A proline sits between two phenylalanines on a loop of R758, an uncharacterized protein from Acanthamoeba polyphaga mimivirus, offering a small nonpolar ring for a binder to lean on. Our starting design, a 65-residue minibinder, lays its first helix across this loop and along to a cluster of leucines. Every structure and outcome here is computed, and none rests on a binding measurement.

Target: MKLSFDSIVTKEPIRLAIIMENVIFDTRDEYGELHSESTMRKKYHEDLKPIPGAIEAFKNLNSITDLRNRKIFDVNIISTLSLTNQKSYINKIANVQKWFGDEALKKLIFCQDKSSIRTDILIDNSFKPQNFPDTNKFTLNTPYLQIRYGTDETNFYQIKSWTDNDYLDVIKKICIDLGLLVI

Starting binder: DYAARHGLLSLMQNSRWYLKNAPDLEHRKRIARQAREEAIALGRQFEYPGVQEYIGELDRVIAES

Modelled complex:
């Protein structure tokens, strides 16, 4: 046993979903417009590179136990599908297997709509709620609470980098705030 | 208890996005007023320690010139 929290999961393992794109794999177009085979390989996600610290973070999140020595998290990797980029499907699968292993493949979920996944928490580098304010309505109907990954302007819960050693504290705090863990 | 916690926390997350992306000051103030009313209502169901600081943030937006 490598890591534990000094808390108790209130019922079943906490569902923790992690977005693939720009959270655990770097899928950014760093070069602008490219006119070569390299551009096509990036478009199809053939050679994905892990975000720094993502492999170790994934391992840690899958190994953390509570005071009763039970695993705290059920961790999934989420990727949104592009209906026009079907080659990306196979290449994303291959890269998850290559960098994160066969057990991580069992936790991979492809979806069209992130709001359709059954999770308690989503770690994502973007956040766009429904209904921009000109309708004068907030949408409160996201099925999960979000942790923002990245260095952009602070969301309420934020992991700036997997390498900052505080990502476990952020995740623990949101779980306690939601009442999923008790100390 | 979970529903109340989720409601308040998601309101705080969503309102910050809407405030950041509001097209002008009048929309920012309208968003802040609505979020404030909803936070007070949800805060009666669940006492989150940060809710008063959040309401203070909204009050400052409402007072902007």
């Amino acid at each position: 046993m490598k890591l534990s929290f000094d808390s108790i999961v209130t019922k079943e393992p906490i569902r923790l979903a992690i977005i693939m794109e720009n959270v655990i794999f770097d899928t950014r177009d760093e070069y602008g417009e490219l006119h070569s085979e390299s551009t096509m390989r990036k478009k199809y996600h053939e050679d994905l590179k892990p975000i720094p610290g993502a492999i170790e973070a994934f391992k840690n999140l899958n190994s953390i136990t509570d005071l009763r020595n039970r695993k705290i998290f059920d961790v999934n990797i989420i990727s949104t599908l592009s209906l026009t980029n079907q080659k990306s499907y196979i290449n994303k699968i291959a890269n998850v297997q290559k960098w994160f292993g066969d057990e991580a493949l069992k936790k991979l979920i492809f979806c069209q709509d992130k709001s359709s996944i059954r999770t308690d928490i989503l770690i994502d580098n973007s956040f766009k709620p429904q209904n921009f304010p000109d309708t004068n309505k907030f949408t409160l109907n996201t099925p999960y609470l979000q942790i923002r990954y990245g260095t952009d302007e602070t969301n309420f819960y934020q992991i700036k980098s997997w390498t900052d050693n505080d990502y476990l504290d952020v995740i623990k705090k949101i779980c306690i705030d939601l009442g999923l863990l008790v100390i | 208890d979970y529903a109340a916690r989720h409601g308040l926390l998601s309101l705080m997350q969503n309102s910050r996005w809407y405030l950041k992306n509001a097209p002008d000051l009048e929309h920012r103030k309208r968003i802040a007023r609505q979020a404030r009313e909803e936070a007070i209502a949800l805060g009666r169901q669940f006492e989150y320690p940060g809710v008063q600081e959040y309401i203070g943030e909204l009050d400052r937006v409402i007072a902007e010139s």

## Mutant 1: Q34E

Q34, on the binder's second helix, rests against the target's F138. With glutamate there, the mutant ranks better and becomes the best design so far. E34 touches the same ring, so the contacts don't explain the gain.

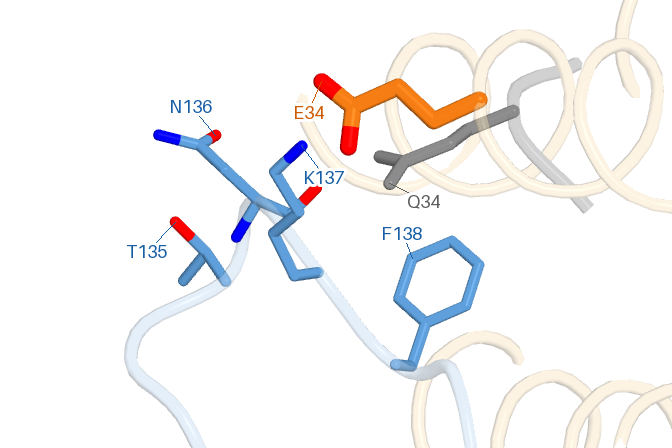
Q34E near target T135, N136, K137 and F138, with the old side chain gray, the new one orange and the target blue. Throughout, dashed lines are the polar contacts of just the one model drawn; a bond that most other predictions lack is treated as absent in the text.

## Mutant 2: W17Q and Y18F

On the first helix, W17 hydrogen-bonds to the backbone of target F127 and lies against F127, K128, P129 and F132, while Y18 touches target P129 and F138. The double substitution ranks worse and is dropped. Q17 hydrogen-bonds to target T154 but keeps only F127 of its old partners, whereas F18 stays packed. Losing the ring at 17 is the likely cost, though neither change is isolated.

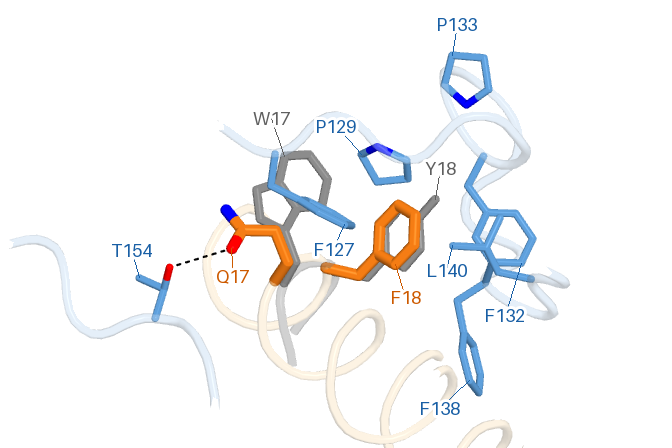
W17Q and Y18F with target F127, P129, F132, F138 and T154.

## Mutant 3: W17F and R30Q

The tryptophan on the proline loop shrinks to phenylalanine, and second-helix R30, which only grazes target N136, becomes glutamine. The ranking hardly moves, and neither is kept. F17 covers the same loop residues without the hydrogen bond, hinting that packing matters more. Q30 makes no lasting contact.

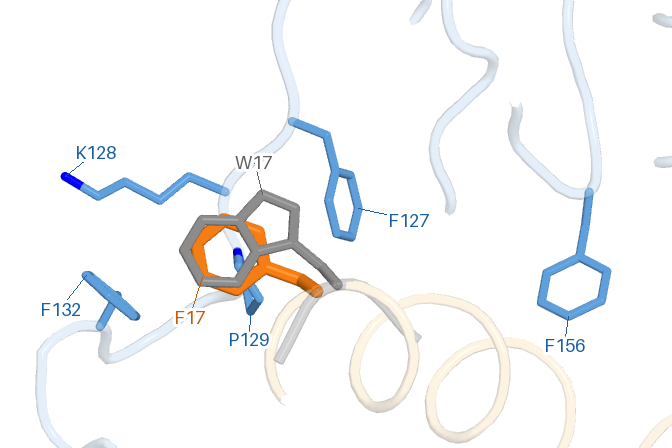
W17F with target F127, K128, P129 and F132.

## Mutant 4: H6L and Y48F

First-helix H6 sits against target P143, Y144 and L178, and Y48, in a binder loop, hydrogen-bonds to target D177. This pair ranks better, and both substitutions carry forward. L6 nestles against target Y144, L145 and L178, while F48 still touches D177 without the bond. Leucine plausibly suits those greasy neighbors better than polar histidine, but the credit can't be divided.

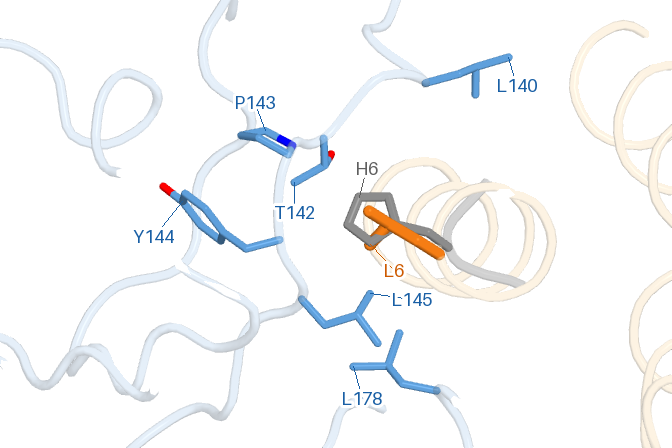
H6L with target P143, Y144, L145 and L178.

## Mutant 5: N14S, R16Q and W17F

Along the first helix, N14 touches target P129 and hydrogen-bonds to T142, R16 brushes target N155, and W17 spans the proline loop and target F156. Changing all three leaves the ranking about level, so none stays. S14 only skims T142, Q16 hydrogen-bonds to N155, and F17 retains P129 and F156. Gains and losses may cancel.

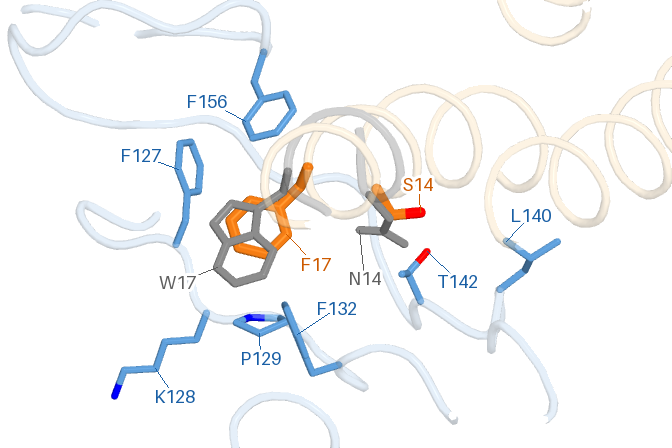
N14S and W17F with target F127, P129, T142 and F156.

## Mutant 6: W17F

Now W17, with its hydrogen bond to the backbone of target F127, changes alone. The mutant ranks alongside the best design so far, which keeps its tryptophan. F17 gives up that bond and target F156 but still covers the proline loop, so a plain aromatic ring seems to be enough.

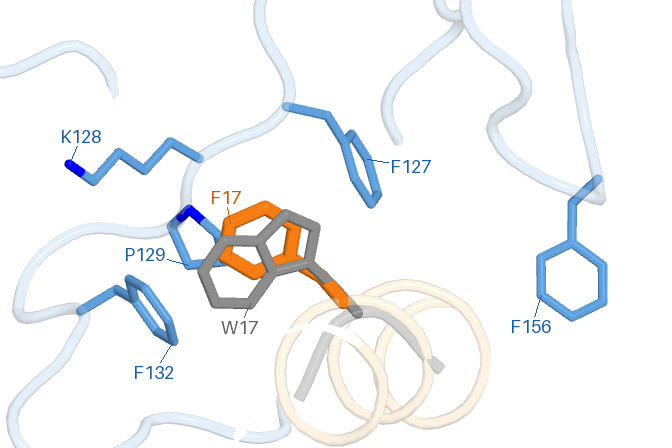
W17F beside target F127, K128, P129, F132 and F156.

## Mutant 7: F48H

The binder's F48 leans on target D177. Histidine makes no real difference to the ranking and isn't adopted. H48 has no stable contact with the target, suggesting that this loop position contributes little.

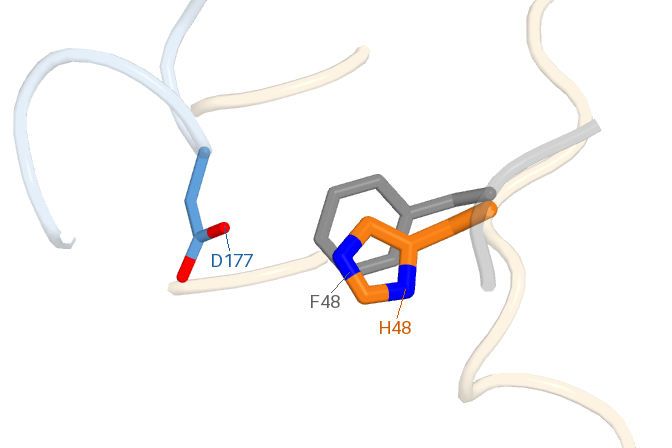
F48H with target D177.

## Mutant 8: L11Y

L11, on the first helix, touches target L140. Tyrosine here ranks worse, so leucine stays. Y11 reaches target F138 and T139 as well as L140, and the binder shifts on the target. Its L6 and L9 both lose target L145, so the bulkier ring may be disturbing the fit farther along the helix.

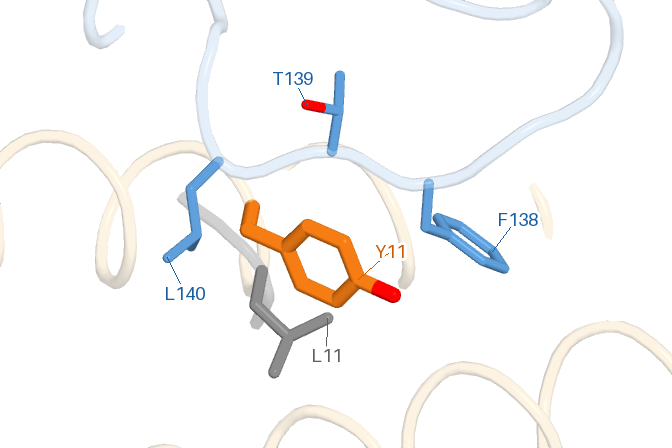
L11Y with target F138, T139 and L140.

## Mutant 9: R16F, W17F and E38V

R16 grazes target N155, W17 covers the proline loop, and second-helix E38 has no consistent partner. The triple mutant ranks about the same and is set aside. F16 only brushes target T154, F17 holds the loop, and V38 meets target L140, an added contact that brings no evident net benefit.

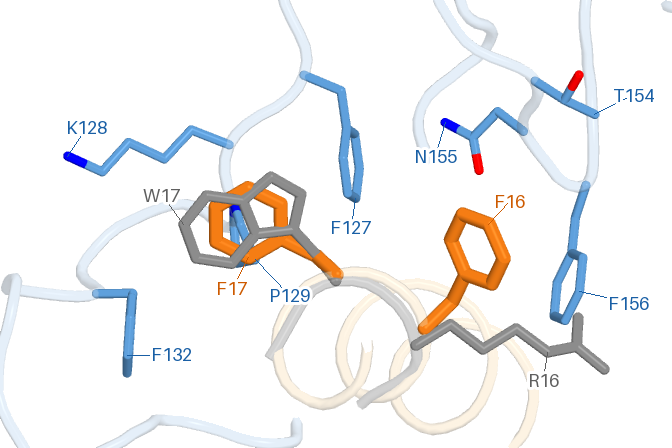
R16F and W17F with target F127, P129, F132, T154 and N155.

## Mutant 10: Y2F

At the start of the first helix, Y2 hydrogen-bonds to target D120 and touches L178 and L180. Removing its hydroxyl leaves the ranking essentially unchanged, and tyrosine remains. F2 lies against target I14, D120 and L178, perhaps making up in packing for the lost bond.

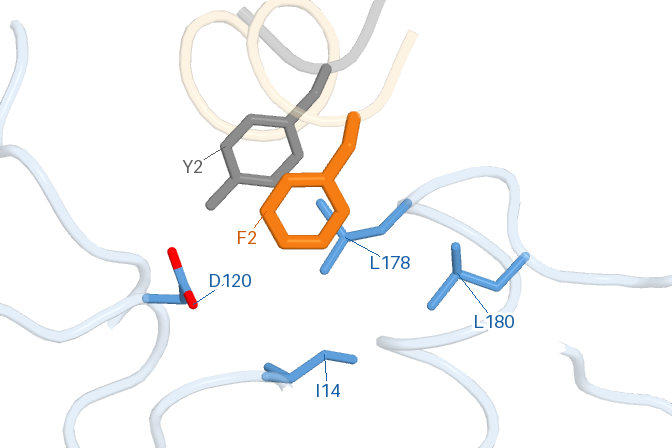
Y2F with target I14, D120, L178 and L180.

## Mutant 11: L6Y and W17Y

Tyrosine replaces both L6, which contacts target Y144, L145 and L178, and W17 on the proline loop. The result ranks far worse and is discarded. Y6 adds hydrogen bonds to the backbone of target T142, P143 and Y144, while Y17 loses target F132, F156 and the bond to F127. Since phenylalanine is tolerated at 17, the trouble may be bulk at 6 or a poorly accommodated hydroxyl at either position.

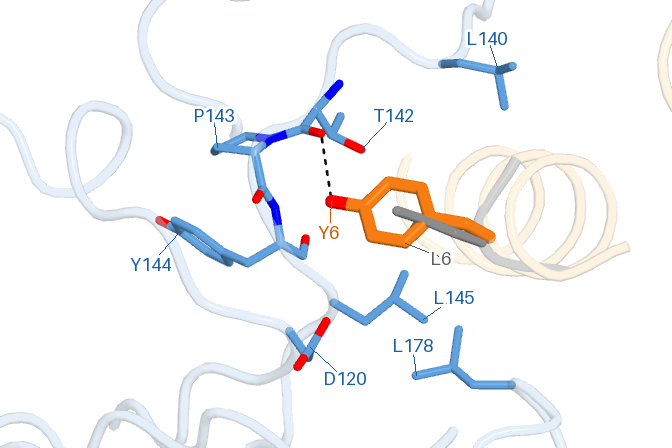
L6Y with target T142, P143, Y144, L145 and L178.

## Mutant 12: A3R and W17F

First-helix A3 makes no regular contact, while W17 lies across the proline loop. With both replaced, the design ranks much as before, and neither change is retained. R3 forms a salt bridge with target D120 but also approaches the target's R15, so repulsion may offset attraction. F17 touches just target F127 and P129.

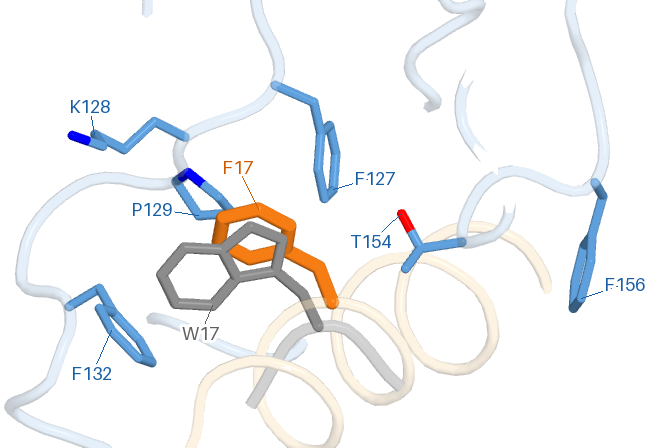
W17F near target F127, P129, F132 and F156.

## Mutant 13: S10N

Little S10, midway along the first helix, lightly touches target L140, T142 and L145. Asparagine ranks worse and is rejected. N10 hydrogen-bonds to target T142 and the backbone of Y144, and presses against L145. Those contacts don't explain the drop, though burying an amide can cost more in lost bonds to water than it repays.

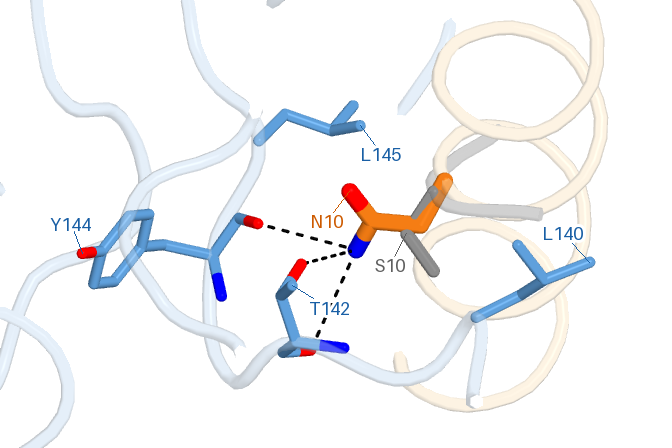
S10N with target L140, T142, Y144 and L145.

## Mutant 14: N14S, E38I and V51F

N14 contacts target P129 and hydrogen-bonds to T142, while neither E38 nor third-helix V51 steadily engages the target. Together the substitutions rank better, and all are kept. The binder settles into a shifted position, with S14 touching target P129 and hydrogen-bonding to the backbone of Q130. I38 meets target F132 and F138, and F51 stays off the interface. Giving those target rings a nonpolar partner in place of a charge is a plausible benefit, but no mutant isolates it.

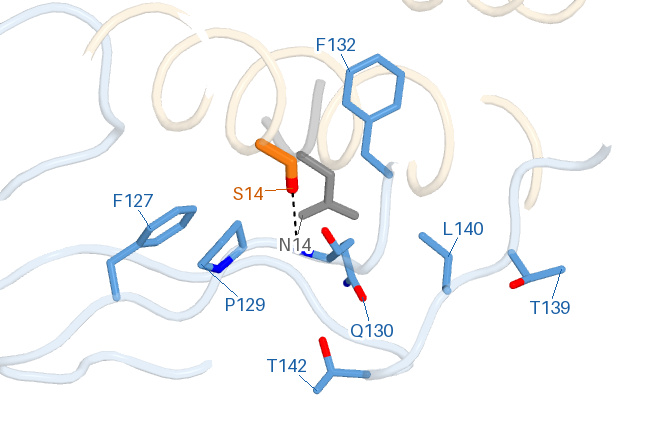
N14S with target P129, Q130, F132 and T142.

## The best design

Mutant 14 is the overall best, combining H6L, N14S, Q34E, E38I, Y48F and V51F. It ranks far better than the start, and its interface is predicted with moderate confidence.

Final binder: DYAARLGLLSLMQSSRWYLKNAPDLEHRKRIAREAREIAIALGRQFEFPGFQEYIGELDRVIAES

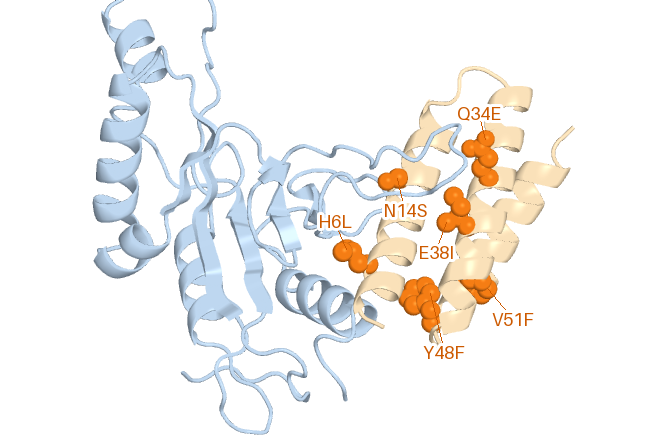
The final complex, with the target pale blue, the binder pale orange and side chains that differ from the start as orange spheres.

## What this target wants

The predictions favor a helix that bridges two nonpolar patches. At one, binder L6 and L9 meet target L145 and L178, with an aromatic ring at position 2 alongside. At the other, binder rings at 17 and 18 cover target P129, while L11 and I38 meet target F132 and F138. Tryptophan and phenylalanine serve about equally at 17, position 48 tolerates change, and glutamate is preferred to glutamine at 34 for unclear reasons.

The predictions discourage enlarging S10 to asparagine or L11 to tyrosine, as well as the pairs W17Q with Y18F and, above all, L6Y with W17Y. Extra hydrogen bonds are no guarantee of a better ranking here: the favored design keeps position 10 small and offers well-fitting nonpolar side chains to both patches.